The target was a SWIM-type domain-containing protein from Thermofilum.

Target sequence: MRRRDPSRQEVRETLRQAEKLVKDSLETAKTDSLSEAIRQLYQVFPKEQWLERAVTRYLLATVEEQSRHTWLVKGVPELGDKKAYYLVTQVGDKYECSCYNAPFGWTRRKNICTHIAAVMLYKRRRYIDEYISDENNDY

Starting binder sequence: SNLSEEDRKILIEMMESFRRHMREAMEQGMGLEALADIVEEALNAIDEMGLDDDEEVRMMKEALRELLRAIKENQ

Structure prediction before any mutation:
């Protein structure tokens, strides 16, 4: 079963948590995987408000893996989403999001969107687990 | 303004696209809800650029908010 939609209050509280987490990740040398992923996303797109939105989506558990290269990201109206879900797909090293089909989606393609960034935060945790499993393979 | 050349170019392109989408929607006879959605999507795209420190960006966003209010008042 899918989780219930977060309340407006819960989204606001999570956004404040994301603001603190982004600030702490950028101002300190924390070595946990989430802080490292946040710093790597900042190198790609150095906009704090954008990054805070991406982290908020991750913390609200909006990302649901559908397959190895496909994720659904639940829309959050308080973050400006009009659709209930967004489809994120990966082909090779390239990501696409269904939000790119909106009238101004091309601005997000130039820098990636926060839906894709949330998937990268989610996958980065999963990628670490897969990397560890792959190293244990017999060679 | 203190916008980078790249950010300014993106904003100019976005506003030209916004005007085009609004014209096309009106020419196709789309309702006011569709027009409001286009305005809201433009506002969200600008928000995601994180440029609110710039006064011209703040004024642009406020003009779009005024337009959105006008559209919603005429439902």
């Amino acid at each position: 079963m899918r989780r219930r939609d977060p309340s407006r209050q819960e989204v606001r509280e999570t956004l404040r948590q994301a603001e603190k987490l982004v600030k702490d990740s950028l101002e300190t040398a924390k070595t946990d995987s989430l802080s490292e992923a946040i710093r790597q996303l900042y190198q790609v797109f150095p906009k704090e408000q954008w990054l805070e939105r991406a982290v908020t989506r991750y913390l609200l558990a909006t990302v649901e893996e559908q397959s190895r290269h496909t994720w659904l990201v639940k829309g959050v109206p308080e973050l400006g989403d009009k659709k209930a879900y967004y489809l994120v797909t990966q082909v090779g090293d390239k990501y696409e999001c269904s939000c790119y089909n909106a009238p101004f989606g091309w601005t997000r393609r130039k820098n990636i969107c926060t839906h894709i960034a949330a998937v990268m935060l989610y996958k980065r945790r999963r990628y670490i687990d897969e990397y560890i499993s792959d190293e244990n393979n017999d060679y | 303004s203190n916008l980078s050349e790249e950010d300014r170019k993106i904003l100019i392109e976005m506003m030209e696209s916004f005007r085009r989408h609004m014209r096309e929607a009106m020419e196709q006879g789309m309702g006011l809800e569709a027009l409001a959605d286009i305005v809201e999507e433009a506002l969200n795209a600008i928000d995601e650029m994180g440029l609110d420190d710039d006064e011209e960006v703040r004024m642009m966003k406020e003009a779009l908010r005024e337009l959105l209010r006008a559209i919603k008042e005429n439902q």

No experiment stands behind any structure or binding outcome here; all of them are computed predictions.

We began with D7I+E40P, which probably impaired binding severely, going by the prediction. In the starting binder, our baseline, D7 on the first helix formed a salt bridge with the target's K47, and E40 on the second helix did the same with the target's K82. Both charges were now gone, and the model could no longer place the binder reliably. Proline also tends to disrupt a helix, so either mutation could have been responsible.

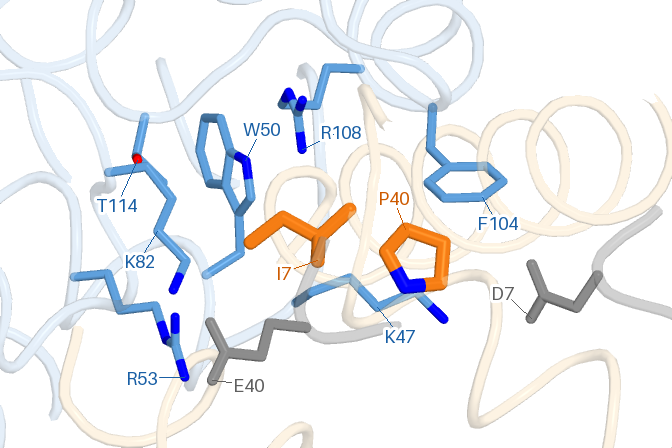
D7I+E40P overlaid on the baseline pose near target K47 and K82, with old side chains in gray, new ones in orange and target residues in blue. Dashes in these pictures mark polar contacts in a single prediction; the text goes by what most predictions agree on, which may be fewer bonds.

E41Y likely made for a far looser binder than the baseline, as modelled. The binder's E41, on the second helix, had rested against the target's P103 and F104. An aromatic ring might seem a natural partner for those two, but the tyrosine design had no trustworthy position on the target. Perhaps the ring was too bulky, or the negative charge was missed.

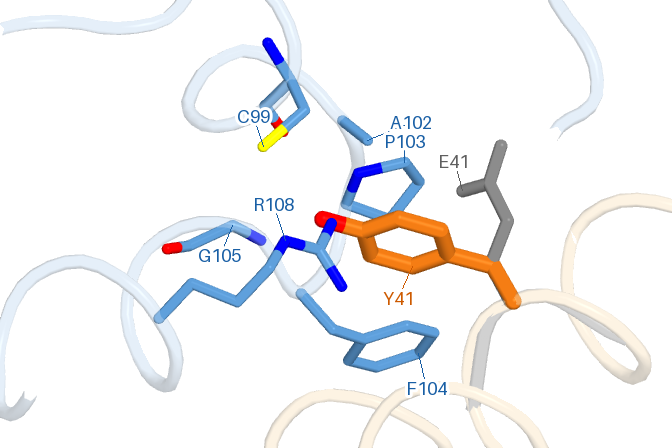
E41Y overlaid on the baseline pose, beside target P103, F104 and G105.

The model said E41R greatly weakened the interface with the target. Arginine kept a long, flexible chain that could in principle lie along the target's P103 and F104, but it reversed the charge, and the docking became uncertain. With so many lysines and arginines on this face of the target, repulsion was a plausible cause.

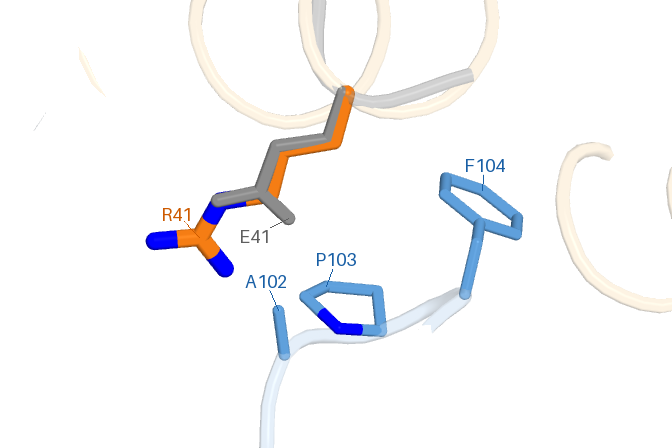
E41R overlaid on the baseline pose, beside target A102, P103 and F104.

Next the binder was modified through F18A+E41V, and its predicted affinity fell sharply. F18 on the first helix and E41 on the second had both touched the target's F104. Alanine removed an aromatic ring and valine shortened the other side chain, which may have left F104 poorly covered. No dependable complex emerged, and the two effects could not be separated.

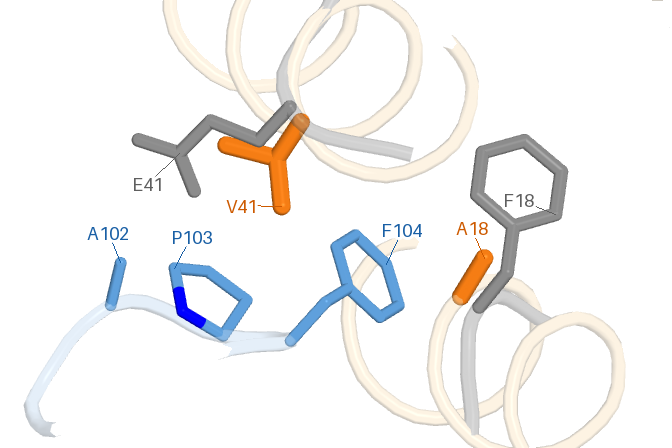
F18A+E41V overlaid on the baseline pose, near target P103 and F104.

When we introduced E41I, what we saw was much looser predicted binding. Isoleucine offered the target's P103 and F104 a purely hydrophobic neighbor in place of glutamate, yet the binder's placement was left in doubt. Apparently, touching nonpolar residues did not mean that this position wanted a nonpolar side chain.

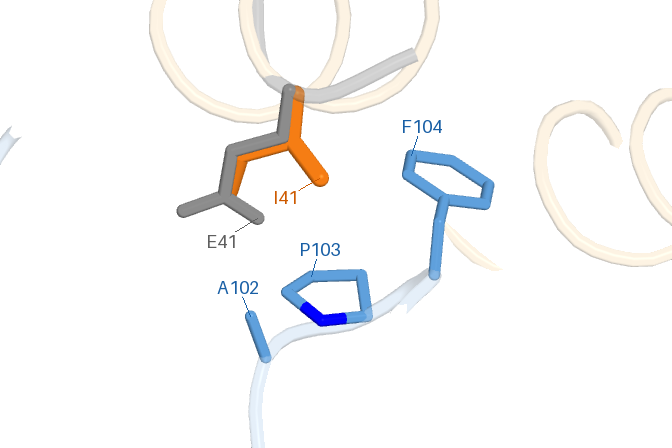
E41I overlaid on the baseline pose, next to target A102, P103 and F104.

A45R probably did major harm to binding, the prediction indicated. The binder's A45 sat one turn along the second helix from E41, with its methyl group against the target's F104. With arginine there, the model found no convincing arrangement. Alanine lets a helix approach a ring closely, and a long side chain may have prevented that.

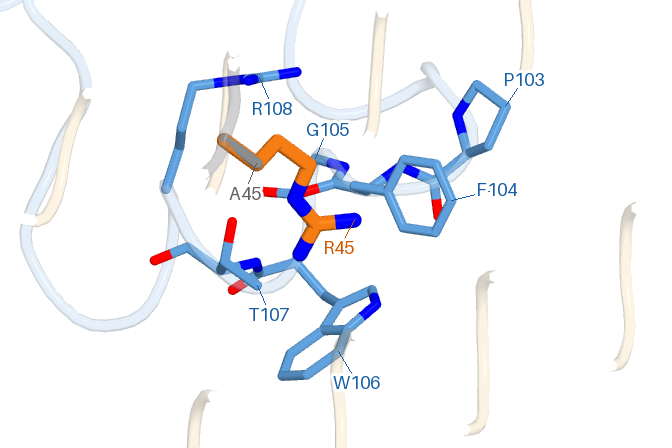
A45R overlaid on the baseline pose, by the target loop that includes F104, W106 and R108.

D7Y+E41F likely left the binder far looser than the baseline in the calculation. One aromatic ring replaced the aspartate that paired with the target's K47, and another replaced the glutamate beside its P103 and F104. The binding mode was unresolved. Removing acids from a binder facing a basic surface may have been costly, though this design could not apportion the loss.

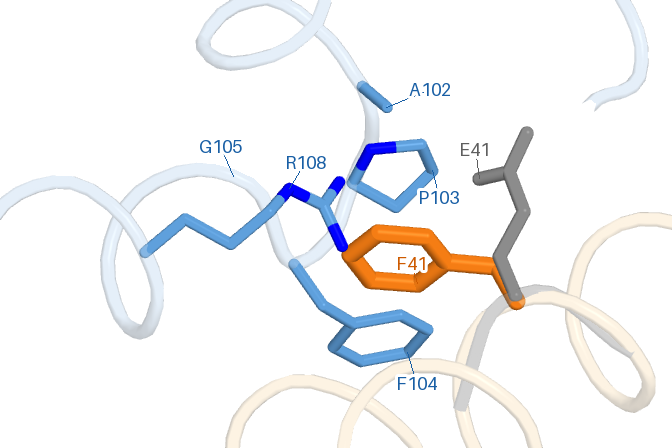
E41F overlaid on the baseline pose, near target P103, F104 and R108.

According to the model, M14H+A45Q weakened the interface badly. M14, on the binder's first helix, had nestled against the target's F104, W106 and T107, while A45 met F104 from the second helix. Both replacements were more polar, and glutamine was also larger than alanine. Either could have been a poor match for the aromatic loop, and the complex could not be modelled with assurance.

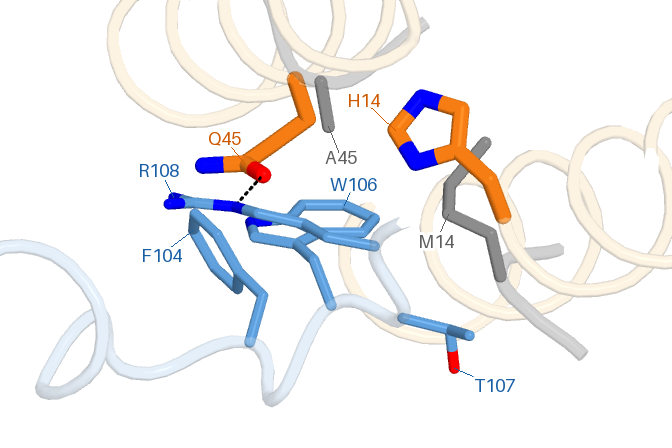
M14H+A45Q with target F104, W106, T107 and R108.

Through A45I the binder took on another change, and its computed affinity dropped steeply. Isoleucine preserved the nonpolar character of the alanine that had touched the target's F104, but again no reliable placement was found. Since a charged and a hydrophobic replacement had each failed alone, size looked like the simplest explanation at binder position 45.

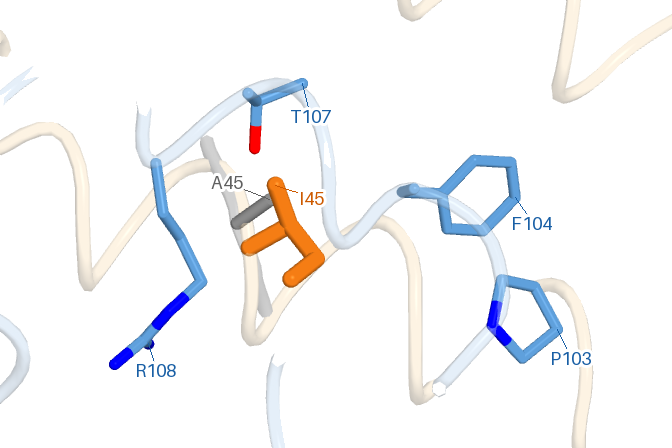
A45I with target P103, F104, T107 and R108.

On introducing E13K+E48I, we saw far looser binding in the prediction. The binder's E13, on the first helix, had lain against the target's W106, and E48, late in the second helix, against its R108. Neither contact was a salt bridge, but reversing one charge and deleting the other made the binder less negative. That may be why the model lost track of where it sat.

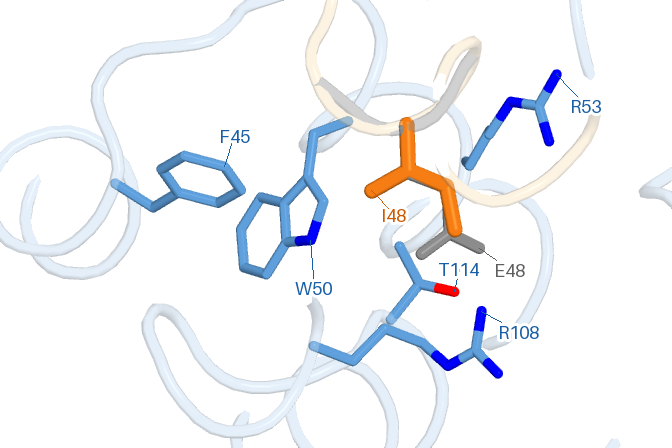
E48I overlaid on the baseline pose, among target W50, R53, R108 and T114.

E13A+D37M probably impaired binding heavily, as computed. Alanine trimmed the binder side chain that had reached the target's W106. Methionine could not reproduce the salt bridge from D37, on the second helix, to the target's K82. The resulting complex was too uncertain to read, so both losses remained suspects.

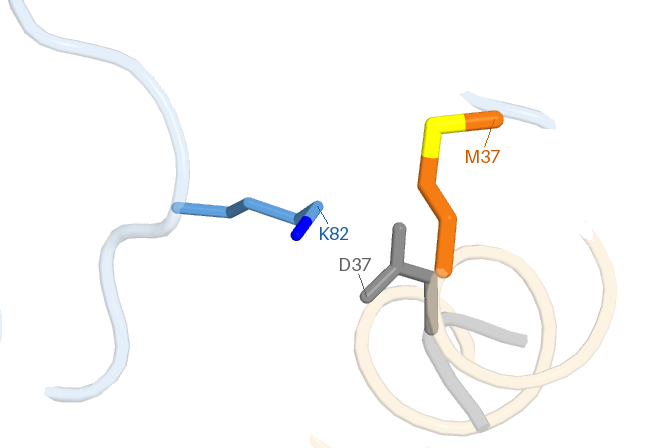
D37M with target K82.

E41M likely gave a looser binder than the baseline, though the predicted loss was smaller than with the earlier mutations at this position. Methionine is unbranched and flexible, so it may have mimicked the way glutamate lay along the target's P103 and F104. It lacked the charge, however, and the binder still had no secure placement.

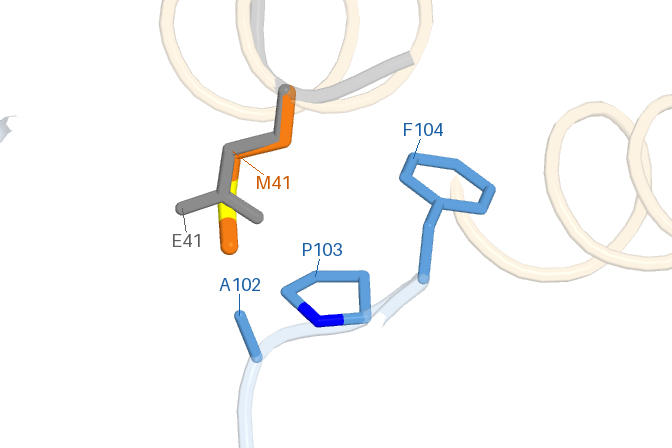
E41M overlaid on the baseline pose, alongside target A102, P103 and F104.

The model said F18L+E41K weakened the interface by a wide margin. Leucine kept binder position 18 hydrophobic but gave up the ring that had met the target's F104. Lysine put a positive charge where glutamate had touched P103 and F104. The docking was unreliable, as with arginine at 41, although here the leucine could have contributed too.

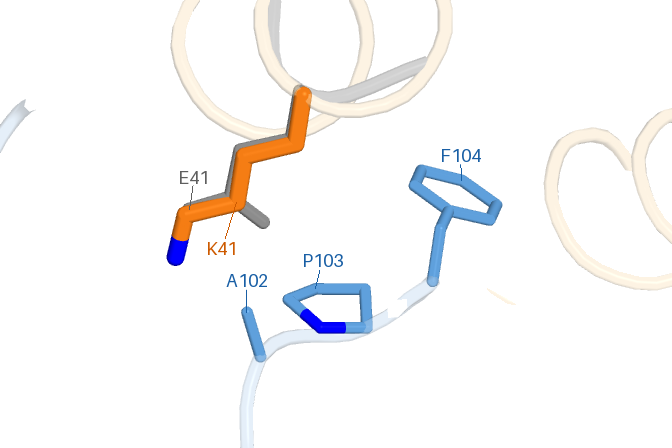
E41K overlaid on the baseline pose, close to target A102, P103 and F104.

With E40Y as the modification, the binder's predicted affinity fell. E40 had both leaned on the target's K82 and paired with its charge. Tyrosine can lie along a lysine but cannot form that salt bridge, and the model did not settle on a position for the binder. Because this mutation came alone, it suggested that the acid itself was useful.

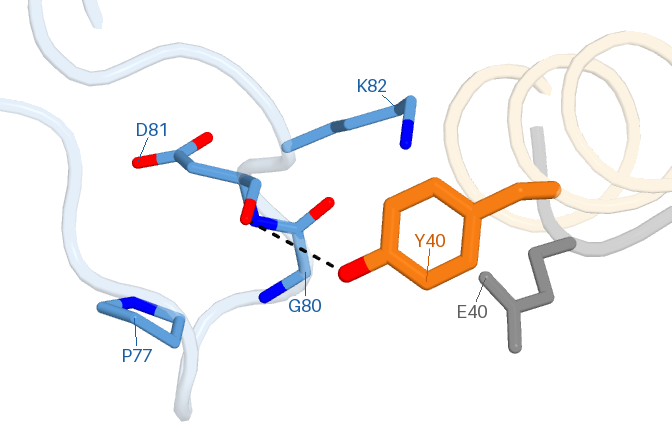
E40Y with target P77, G80, D81 and K82.

When we introduced M49N, we saw tighter predicted binding. The methionine, toward the end of the binder's second helix, had only grazed the target's K47. Asparagine hydrogen-bonded to the backbone of the target's T107 and R109 and rested against R108. Loops often leave backbone groups exposed, and a short amide is well suited to pairing with them, which probably explains the gain.

The binder's E48 also picked up a hydrogen bond from its backbone to the target's W50. Meanwhile, binder M14 lost touch with the target's F104 and T107, and binder E41 with P103. M49N was carried forward as the new baseline.

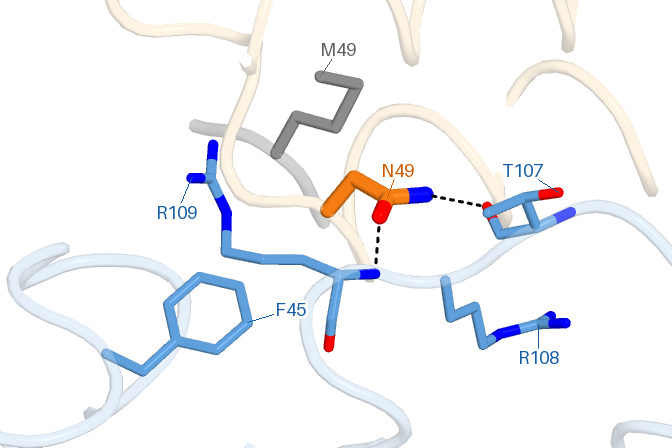
M49N with target F45, T107, R108 and R109.

On that baseline, F18K+E41D probably impaired binding severely, by the model's estimate. The binder's F18 had been just brushing the target's W106, and lysine instead hydrogen-bonded to the backbone of G105. E41 had lain against the target's F104 and W106, whereas the shorter aspartate only skimmed A102, P103 and F104. The whole binder shifted. The new hydrogen bond apparently did not make up for the lost packing, or perhaps for a charge placed near aromatic rings.

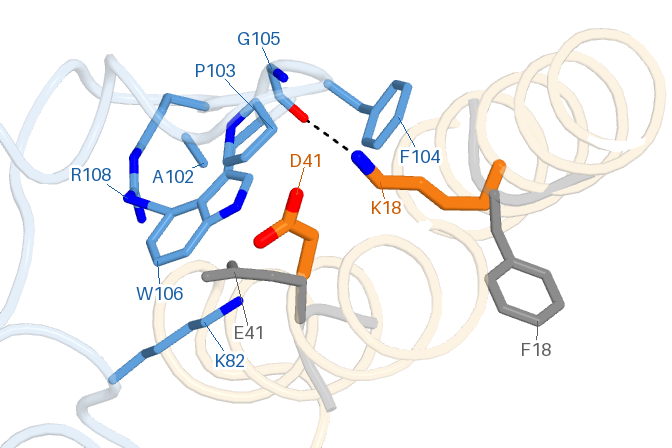
F18K+E41D with target K82, F104, G105 and W106.

D7L likely made the binder much looser than the baseline, on the computed evidence. By now the binder's D7 formed salt bridges with both K47 and R109 of the target. Leucine is similar in shape but uncharged, and with it the complex was no longer well defined. This mutation tested position 7 alone and pointed to the charge as what mattered.

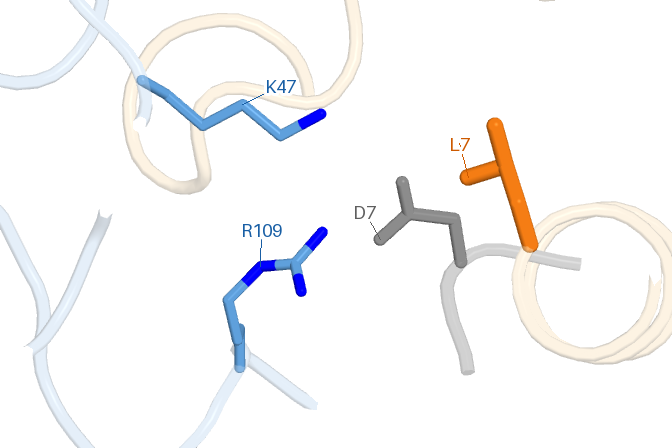
D7L overlaid on the baseline pose, near target K47 and R109.

The model said E6M+A42P weakened the interface drastically. E6, early in the binder's first helix, had made only glancing contact with the target's R109, while A42, within the second helix, had sat against W106. Neither replacement kept a consistent contact, although binder E13 gained a hydrogen bond to the target's T107. Proline may have distorted the helix beside W106, but its effect was not separated from that of the lost acid.

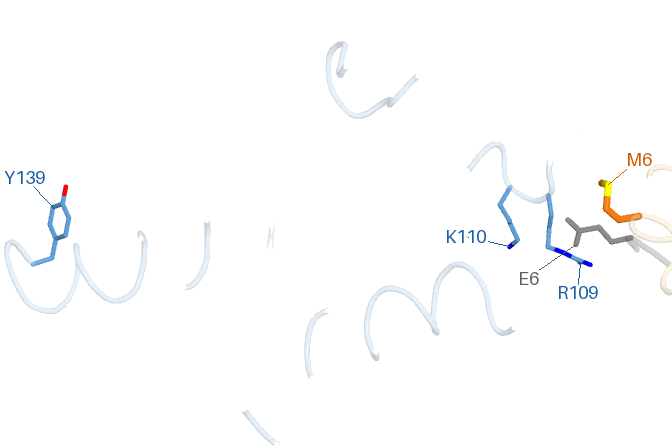
E6M with target R109, K110 and Y139.

Through H21Y+E41D the binder was modified again, and its predicted affinity rose sharply. H21, on the first helix, had touched the target's F104. Tyrosine kept that contact, extended it to W106 and hydrogen-bonded to the backbone of G105, a sensible use of a ring with a polar tip. Aspartate at 41 gave up glutamate's contacts with the target's F104 and W106 and formed a salt bridge with K82. The binder's M30 also came to rest on F104.

Both mutations were kept. E41D had also appeared with F18K, where it made no such bridge, so its value may depend on its surroundings. Neither mutation was tested alone, and the credit belonged to the pair.

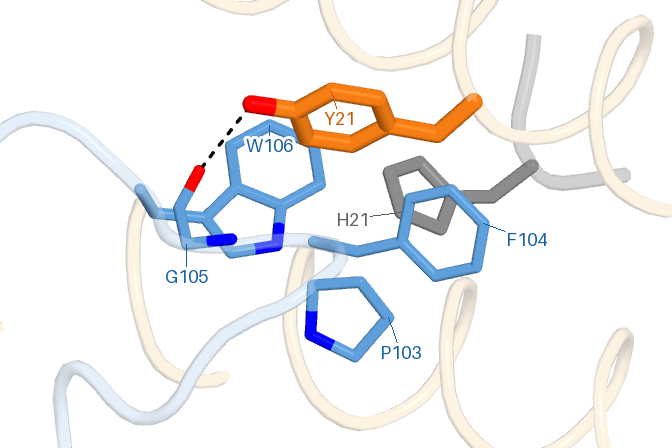
H21Y with target P103, F104, G105 and W106.

The best design overall was therefore H21Y+E41D+M49N, predicted to bind far better than the starting binder and with a confidently modelled interface.

Final binder sequence: SNLSEEDRKILIEMMESFRRYMREAMEQGMGLEALADIVEDALNAIDENGLDDDEEVRMMKEALRELLRAIKENQ

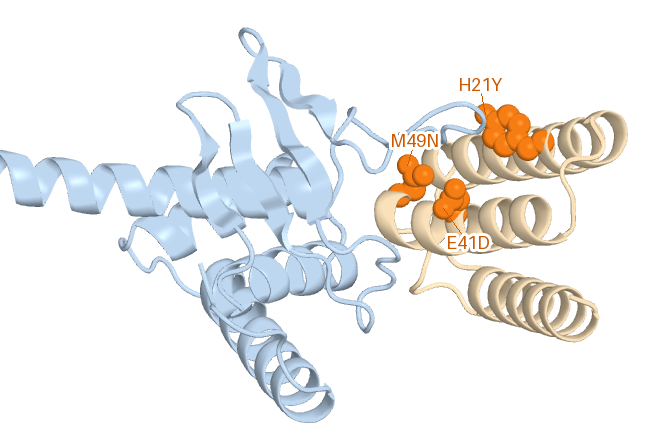
The whole final complex, with the target in pale blue, the binder in pale orange and the side chains that differ from the start as orange spheres.

So what did this target want from a binder? The predictions favored nonpolar and aromatic cover for its F104 and W106. Binder Y21 met both rings, with A25, M30 and I38 on F104, and M14, F18, A42 and A45 on W106. They also favored acids facing the target's basic residues: binder D7 for K47 and R109, D37, E40 and D41 for K82, and D52 for R53. Polar side chains completed the interface, with binder N49 reaching the backbone of the target's T107 and R109, N44 reaching R108, and E48 reaching T114.

The predictions argued against enlarging binder A45, against hydrophobic or positive side chains at 41, and against removing the acids at 7 and 40. Helical prolines and replacements for F18 also looked unwise, though they were only tried alongside other mutations.